# Designing an antibody against a phosphohexomutase domain

A phenylalanine on a helix, beside a strand bearing both charged and greasy side chains, marked the binding site on this target, a bacterial alpha-D-phosphohexomutase C-terminal domain-containing protein. All structures and changes in binding were predicted by computation, and none was confirmed by measurement.

Target sequence: MTAKLGNPIYQRIDAPATPEQKDRLKKLSPDDVTATTLAGDAITAKLTKAPGNQAAIGGLKVTTAEGWFAARPSGTENVYKIYAESFKDEAHLQAIFTEAEAIVTSALG

Starting antibody Fv: VH: QVQLVQSGAEVKKPGASVKVSCKASGYTFTNSTINWVRQAPGQGLEWMGLIKLSDGDTNYAQKLQGRVTMTTDTSTSTAYMELRSLRSDDTAVYYCARLDEDSDKEYWGQGTLVTVSS VL: DIQMTQSPSSLSASVGDRVTITCKASQNVFYSVGWYQQKPGKAPKRLIYSAFILDSGVPSRFSGSGSGTEFTLTISNLQPEDFATYYCQQYFLNSRTFGQGTKLEIK

In silico complex, binder last:
């Protein structure tokens, strides 16, 4: 079973990434993520492996009680993809995308 | 190779409905979004709405809310767009466009002319 | 609904020229912008997605840039086959909006 986000109805954006940044993204640890909040909510988990089977996600997932994002490198293009969901509203979802890009950029260092 | 083939041209009277089909030939993509786009004569492109193949979820342009229905039939790899209560300003070429979310490849149908006249 | 304001509405240029077309979004759409080319009687063809990624088979003289609310399509070394109408499109979330279009004509 892939570590994909499942149903393709998740919202998604692309962001630029060099091959080096993509490789770094694949190899992140939770400790590389220093943020404690996401879009105004406390972070509840920072994941690089699936909780059930410890399989590598191939990226980073960050969760709160009110939403989440996942960032994964593209296999073919110089981009990474950010997937996100908000359980609040569109403004909160936009804040998640903005902060996700910042968090990933910071973690890629 | 994916091709999108749309149903033929239609002539309708005001107040009628039209249902345009868009059939994918070749391999069926499971993670795809179908967009419907129309273009009135001499005008720009107007997005009408989308439907996600995976679960049938739709989102329609606010201007068309209440007059349009988009559906799919996965067994025949066909998407449908029905526009009701036609008016003369609905005269346009109607396009379907399929985005494969996994490959980011986009395919367009050939267009369907719908003419609405008394 | 997110508005896309495209400029200019028309443009005359010569083969070999460099031309620039811009779009402004009414709110942040991140990188979720595509650029389309349409020739008379034909379906539109996407040239660029994610603001800067060229579609397969698109010549490298086409390039896109921008993020957030301002986006640019640049065509360098203009060729005869490039005379067409160009549209930007935002596709942030589950909505789409085309710009008004730019007709690029041979001088």

Numbering runs sequentially along each chain. Antibody residues are labelled heavy or light, and unlabelled residues belong to the target. Each step was made on, and compared with, the best design so far.

## Step 1: light I53→F and light F92→L

With light I53→F and light F92→L, the antibody was predicted to bind far worse. Light I53 in CDR-L2 had rested against E77 and V79, and light F92 in CDR-L3 against I13, Q94 and F97. The variant could not be placed reliably on the target, so the structure offered no explanation. Both mutations were dropped.

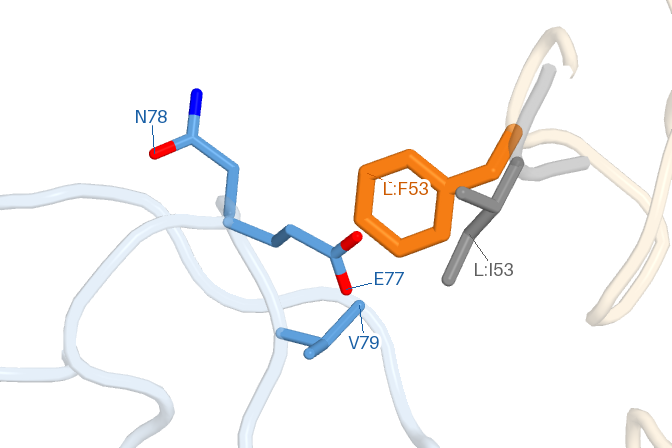
Light I53→F beside target E77, N78 and V79, with the old side chain gray, the new one orange and the target's residues blue. In every panel, a dashed line is a polar contact in that particular model; the text counts only contacts that most of the models share.

## Step 2: light Y49→I and light F52→W

The variant with light Y49→I and light F52→W showed reduced predicted binding. Light Y49, in the framework, had grazed D14 and E77, whereas isoleucine made no lasting contact. In CDR-L2, tryptophan kept the phenylalanine's contact with P16 but exchanged V79 for N78, perhaps because the larger ring fitted poorly. Neither mutation was kept.

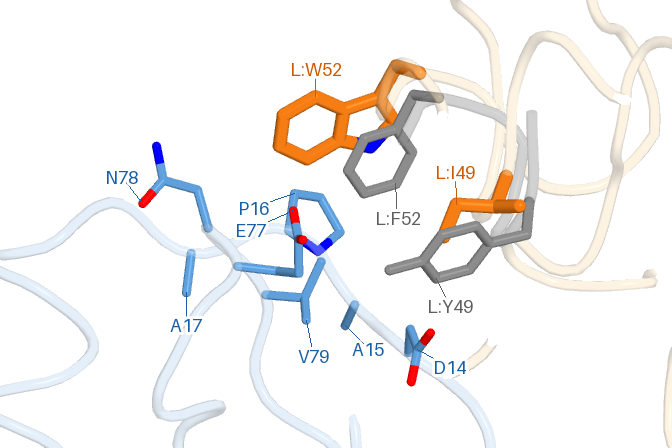
Light F52→W and light Y49→I near target D14, P16, E77, N78 and V79.

## Step 3: light Y49→R and light N94→Y

Light Y49→R with light N94→Y gave better predicted binding. Where light Y49 had only skimmed D14 and E77, arginine formed salt bridges with them. Light position 94 in CDR-L3 remained peripheral, brushing Y10 as well as Q11. Charge pairing was the likelier cause, although it was not tested alone. Both mutations were carried forward.

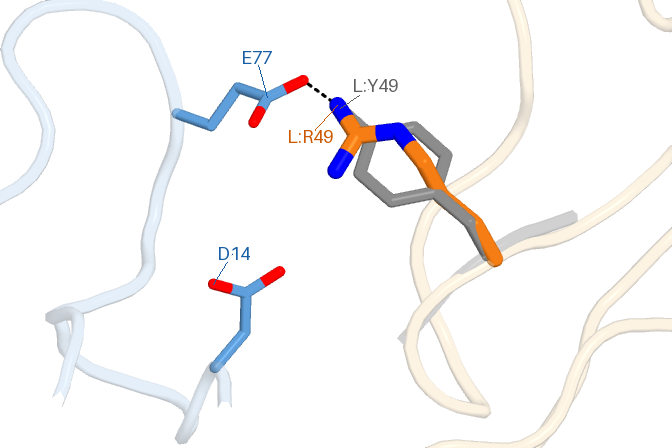
Light Y49→R beside target D14 and E77.

## Step 4: light F30→I and light S32→N

As for light F30→I and light S32→N, both in CDR-L1, predicted binding ended up about as before. Isoleucine retained the ring's contacts with I13 and F97 but gave up Q94 and T98. Light S32 had hardly reached I13, while asparagine hydrogen-bonded to the R12 backbone. Gain and loss may have cancelled, and the pair was not adopted.

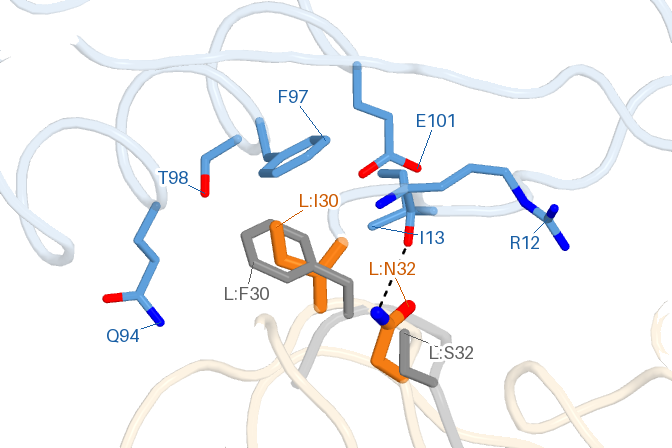
Light F30→I and light S32→N near target R12, I13, Q94, F97 and T98.

## Step 5: light F30→Q and light F52→I

The variant with light F30→Q and light F52→I showed greatly reduced binding in the model. Glutamine stayed against I13 and F97 and hydrogen-bonded to the F97 backbone, but lost Q94 and T98. Isoleucine still met P16 and V79. Burying a polar amide or removing a flat ring could have been costly, and both mutations were discarded.

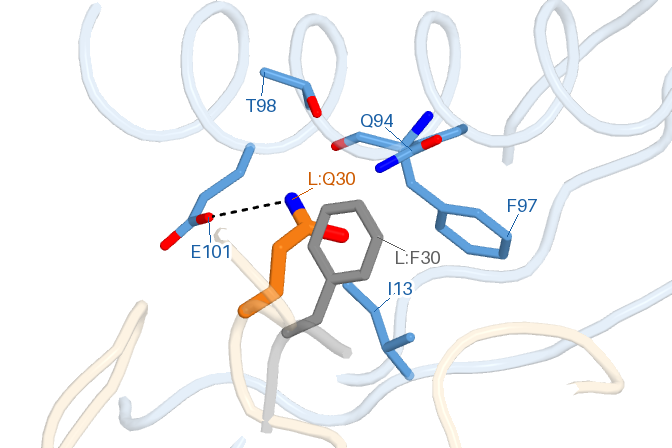
Light F30→Q among target I13, Q94, F97, T98 and E101.

## Step 6: light F30→H and light F52→Y

Light F30→H with light F52→Y gave poorer predicted binding. Histidine kept I13, F97 and T98, lost Q94 and added a hydrogen bond to E101. Tyrosine held P16 but lost V79. Both rings were more polar than phenylalanine, which probably suited these greasy surfaces less well. The best design so far stood.

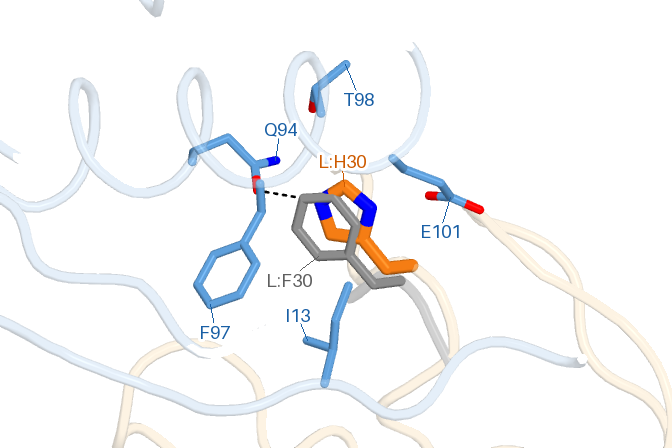
Light F30→H near target I13, Q94, F97, T98 and E101.

## Step 7: heavy N59→F and light L93→N

After heavy N59→F and light L93→N, the antibody was expected to bind about as well as before. Heavy position 59 in CDR-H2 made no stable contact either way. Light L93 had lain against Q11 and E90, with a backbone hydrogen bond to Q11, and asparagine instead hydrogen-bonded to E90. This spot seemed to tolerate a polar residue, but neither mutation was retained.

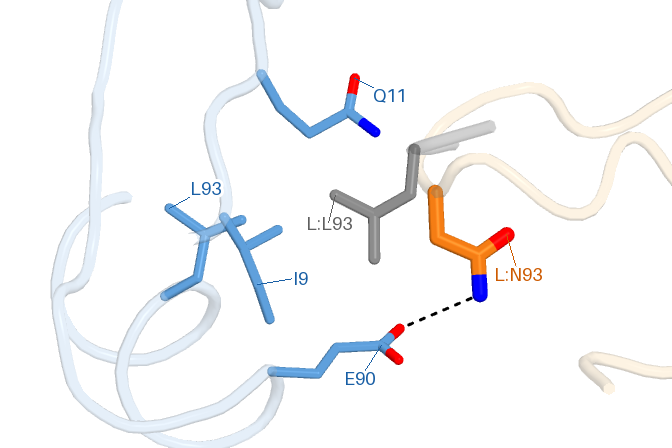
Light L93→N beside target I9, Q11, E90 and L93.

## Step 8: light Y31→I and light S50→Q

The variant with light Y31→I and light S50→Q showed weaker predicted binding. Isoleucine still covered D14, A15 and P16 but could not make the tyrosine's hydrogen bond to E101. Glutamine preserved the serine's hydrogen bond to D14 and reached V79. The antibody also shifted, and light R49 lost its salt bridge to D14, which may have contributed. Both mutations were rejected.

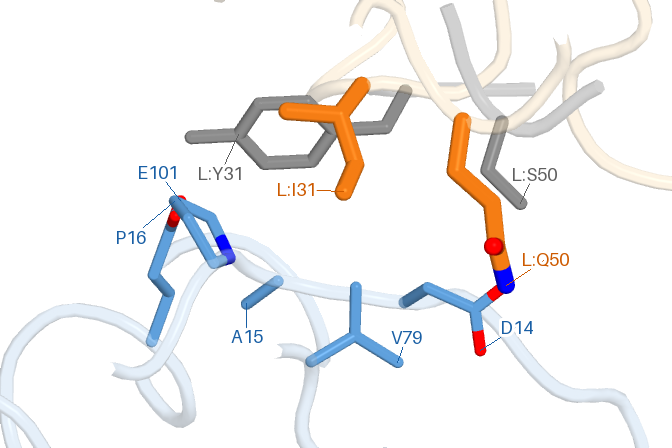
Light Y31→I and light S50→Q near target D14, A15, P16, V79 and E101.

## Step 9: heavy E101→Y and light S32→N

Heavy E101→Y with light S32→N gave better computed binding. Heavy E101 in CDR-H3 had by then only a marginal contact with R12. Tyrosine packed against Y10 and made a backbone hydrogen bond to R12, while light N32 again bonded to the R12 backbone and now leaned on I13.

CDR-H1 also engaged: heavy N31 met I9, and heavy S32 and heavy T33 met Y10. This wider interface plausibly explained the gain. Both mutations were carried forward.

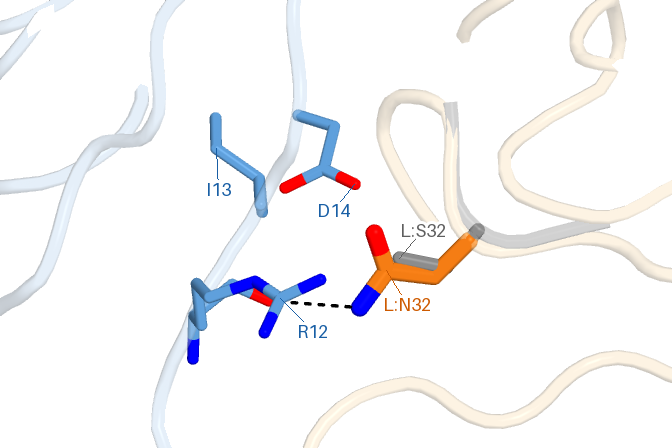
Light S32→N beside target R12, I13 and D14.

## Step 10: heavy D104→K and light I53→V

As for heavy D104→K and light I53→V, predicted binding ended up far worse. Heavy D104 in CDR-H3 had formed a salt bridge with R12, whereas lysine lost it and sat near the positive K81. The shorter valine scarcely reached V79, where light I53 had packed, and the CDR-H1 contacts disappeared. Charge reversal was a likely contributor, and neither mutation survived.

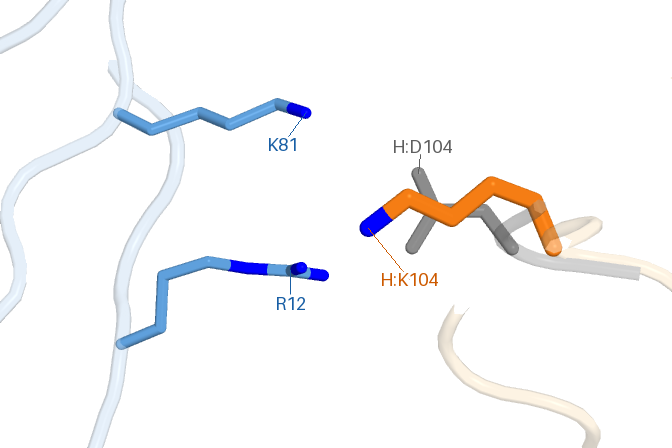
Heavy D104→K near target R12 and K81.

## Step 11: heavy Y101→M and heavy D104→A

The variant with heavy Y101→M and heavy D104→A showed sharply reduced predicted binding. Methionine still touched Y10, but the backbone hydrogen bond to R12 was gone, as was the aspartate's salt bridge. Alanine added no repulsion, so losing the grip on R12 may have been damaging in itself. Both mutations were dropped.

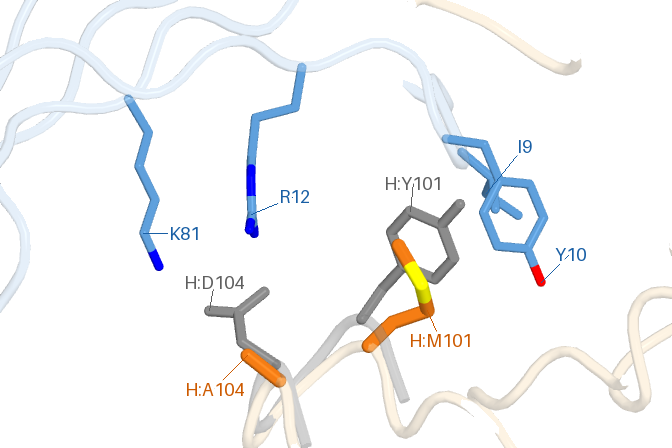
Heavy Y101→M and heavy D104→A near target I9, Y10, R12 and K81.

## Step 12: heavy S32→G and light Y31→V

Heavy S32→G with light Y31→V gave much poorer modelled binding. Glycine lost the serine's backbone hydrogen bond to Y10, possibly by loosening the loop. Valine reached D14 but left A15 and P16, and light R49 again parted from D14. With step 8, this suggested that small branched residues could not replace light Y31. The pair was set aside.

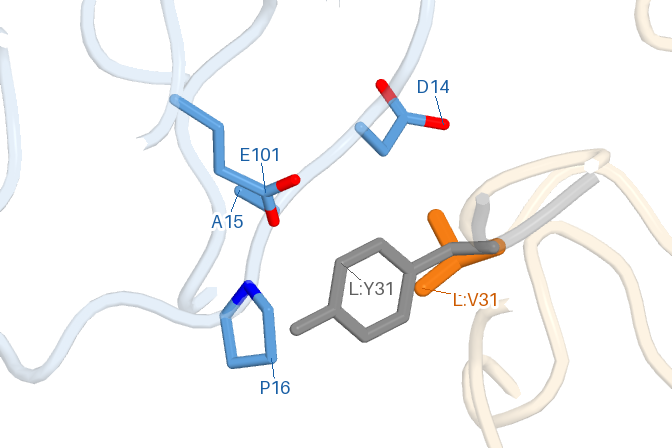
Light Y31→V beside target D14, A15, P16 and E101.

## Step 13: heavy T33→L and light F92→I

With heavy T33→L and light F92→I, the antibody was predicted to bind far worse. Leucine lost the threonine's contact with Y10. Isoleucine lost F97 and only grazed I13 and Q94, all of which light F92 had covered. As in step 1, the ring's reach may have mattered, though neither step isolated it. Neither mutation was kept.

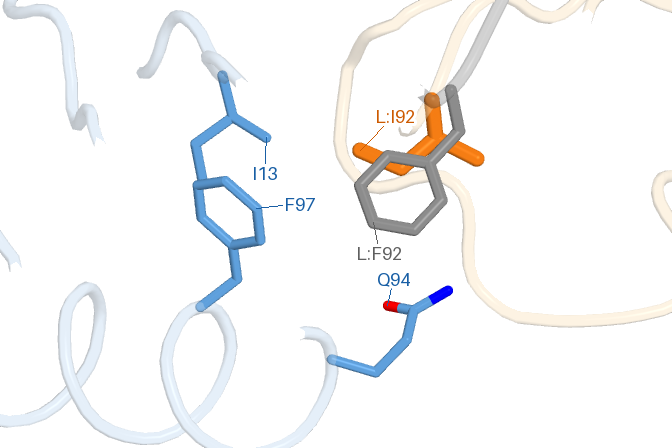
Light F92→I near target I13, Q94 and F97.

## Step 14: heavy E106→T and light F30→I

The variant with heavy E106→T and light F30→I showed improved predicted binding. Heavy position 106 in CDR-H3 had no persistent contact before or after. Light I30 kept I13 and F97 and exchanged T98 for E101, while light F52 gained A15 and light L93 gained Q94. The contacts did not clearly explain the gain, especially as light F30→I had been part of a neutral pair in step 4. Both mutations were carried forward.

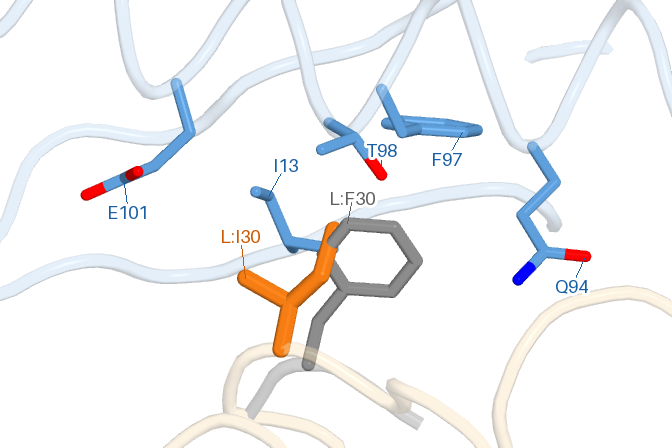
Light F30→I among target I13, Q94, F97, T98 and E101.

## Step 15: heavy S32→D and light Y94→N

Heavy S32→D with light Y94→N gave far poorer predicted binding. Aspartate lost the backbone hydrogen bond to Y10. Light Y94 had come to rest on Q11 and E90, whereas asparagine merely brushed N7. The antibody shifted, and heavy T33, heavy K52 and heavy S54 all let go of Y10, a probable source of the loss. Both mutations were discarded.

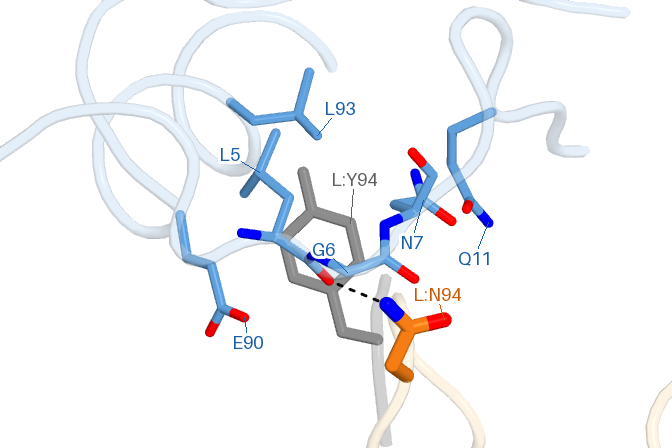
Light Y94→N near target L5, N7, Q11, E90 and L93.

## The resulting design

The overall best came from step 14 and was predicted to bind far better than the start, with a confidently modelled interface. It carried heavy E101→Y and E106→T, and light F30→I, S32→N, Y49→R and N94→Y.

Final sequences: VH: QVQLVQSGAEVKKPGASVKVSCKASGYTFTNSTINWVRQAPGQGLEWMGLIKLSDGDTNYAQKLQGRVTMTTDTSTSTAYMELRSLRSDDTAVYYCARLDYDSDKTYWGQGTLVTVSS VL: DIQMTQSPSSLSASVGDRVTITCKASQNVIYNVGWYQQKPGKAPKRLIRSAFILDSGVPSRFSGSGSGTEFTLTISNLQPEDFATYYCQQYFLYSRTFGQGTKLEIK

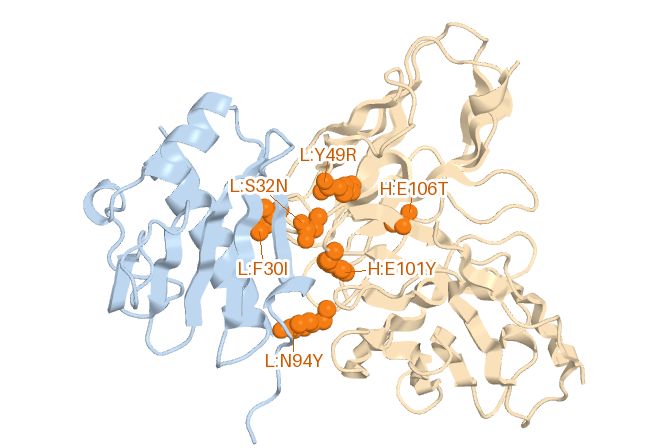
The final complex, with the target pale blue, the antibody pale orange and the side chains that differ from the start as orange spheres.

## What this target wanted from a binder

Because mutations came in pairs, preferences at single positions remained inferences. The predictions favored complementary charges, with light R49 facing D14 and E77 and heavy D104 facing R12. They favored surrounding Y10 with aromatic heavy Y101 and small, polar heavy S32 and heavy T33, while light N32 hydrogen-bonded to the R12 backbone.

Hydrophobic packing carried the rest: isoleucine or phenylalanine at light 30 against I13 and F97, light F92 on Q94 and F97, light Y31 on A15 and P16, light F52 on P16 and V79, and light I53 on V79. Light Y94 added a ring against Q11 and E90.

The predictions disfavored variants that removed the acid at heavy 104, put polar residues at light 30, or replaced light Y31, light F52, light I53 or light F92. Variants that loosened the heavy chain's hold on Y10 also fared poorly.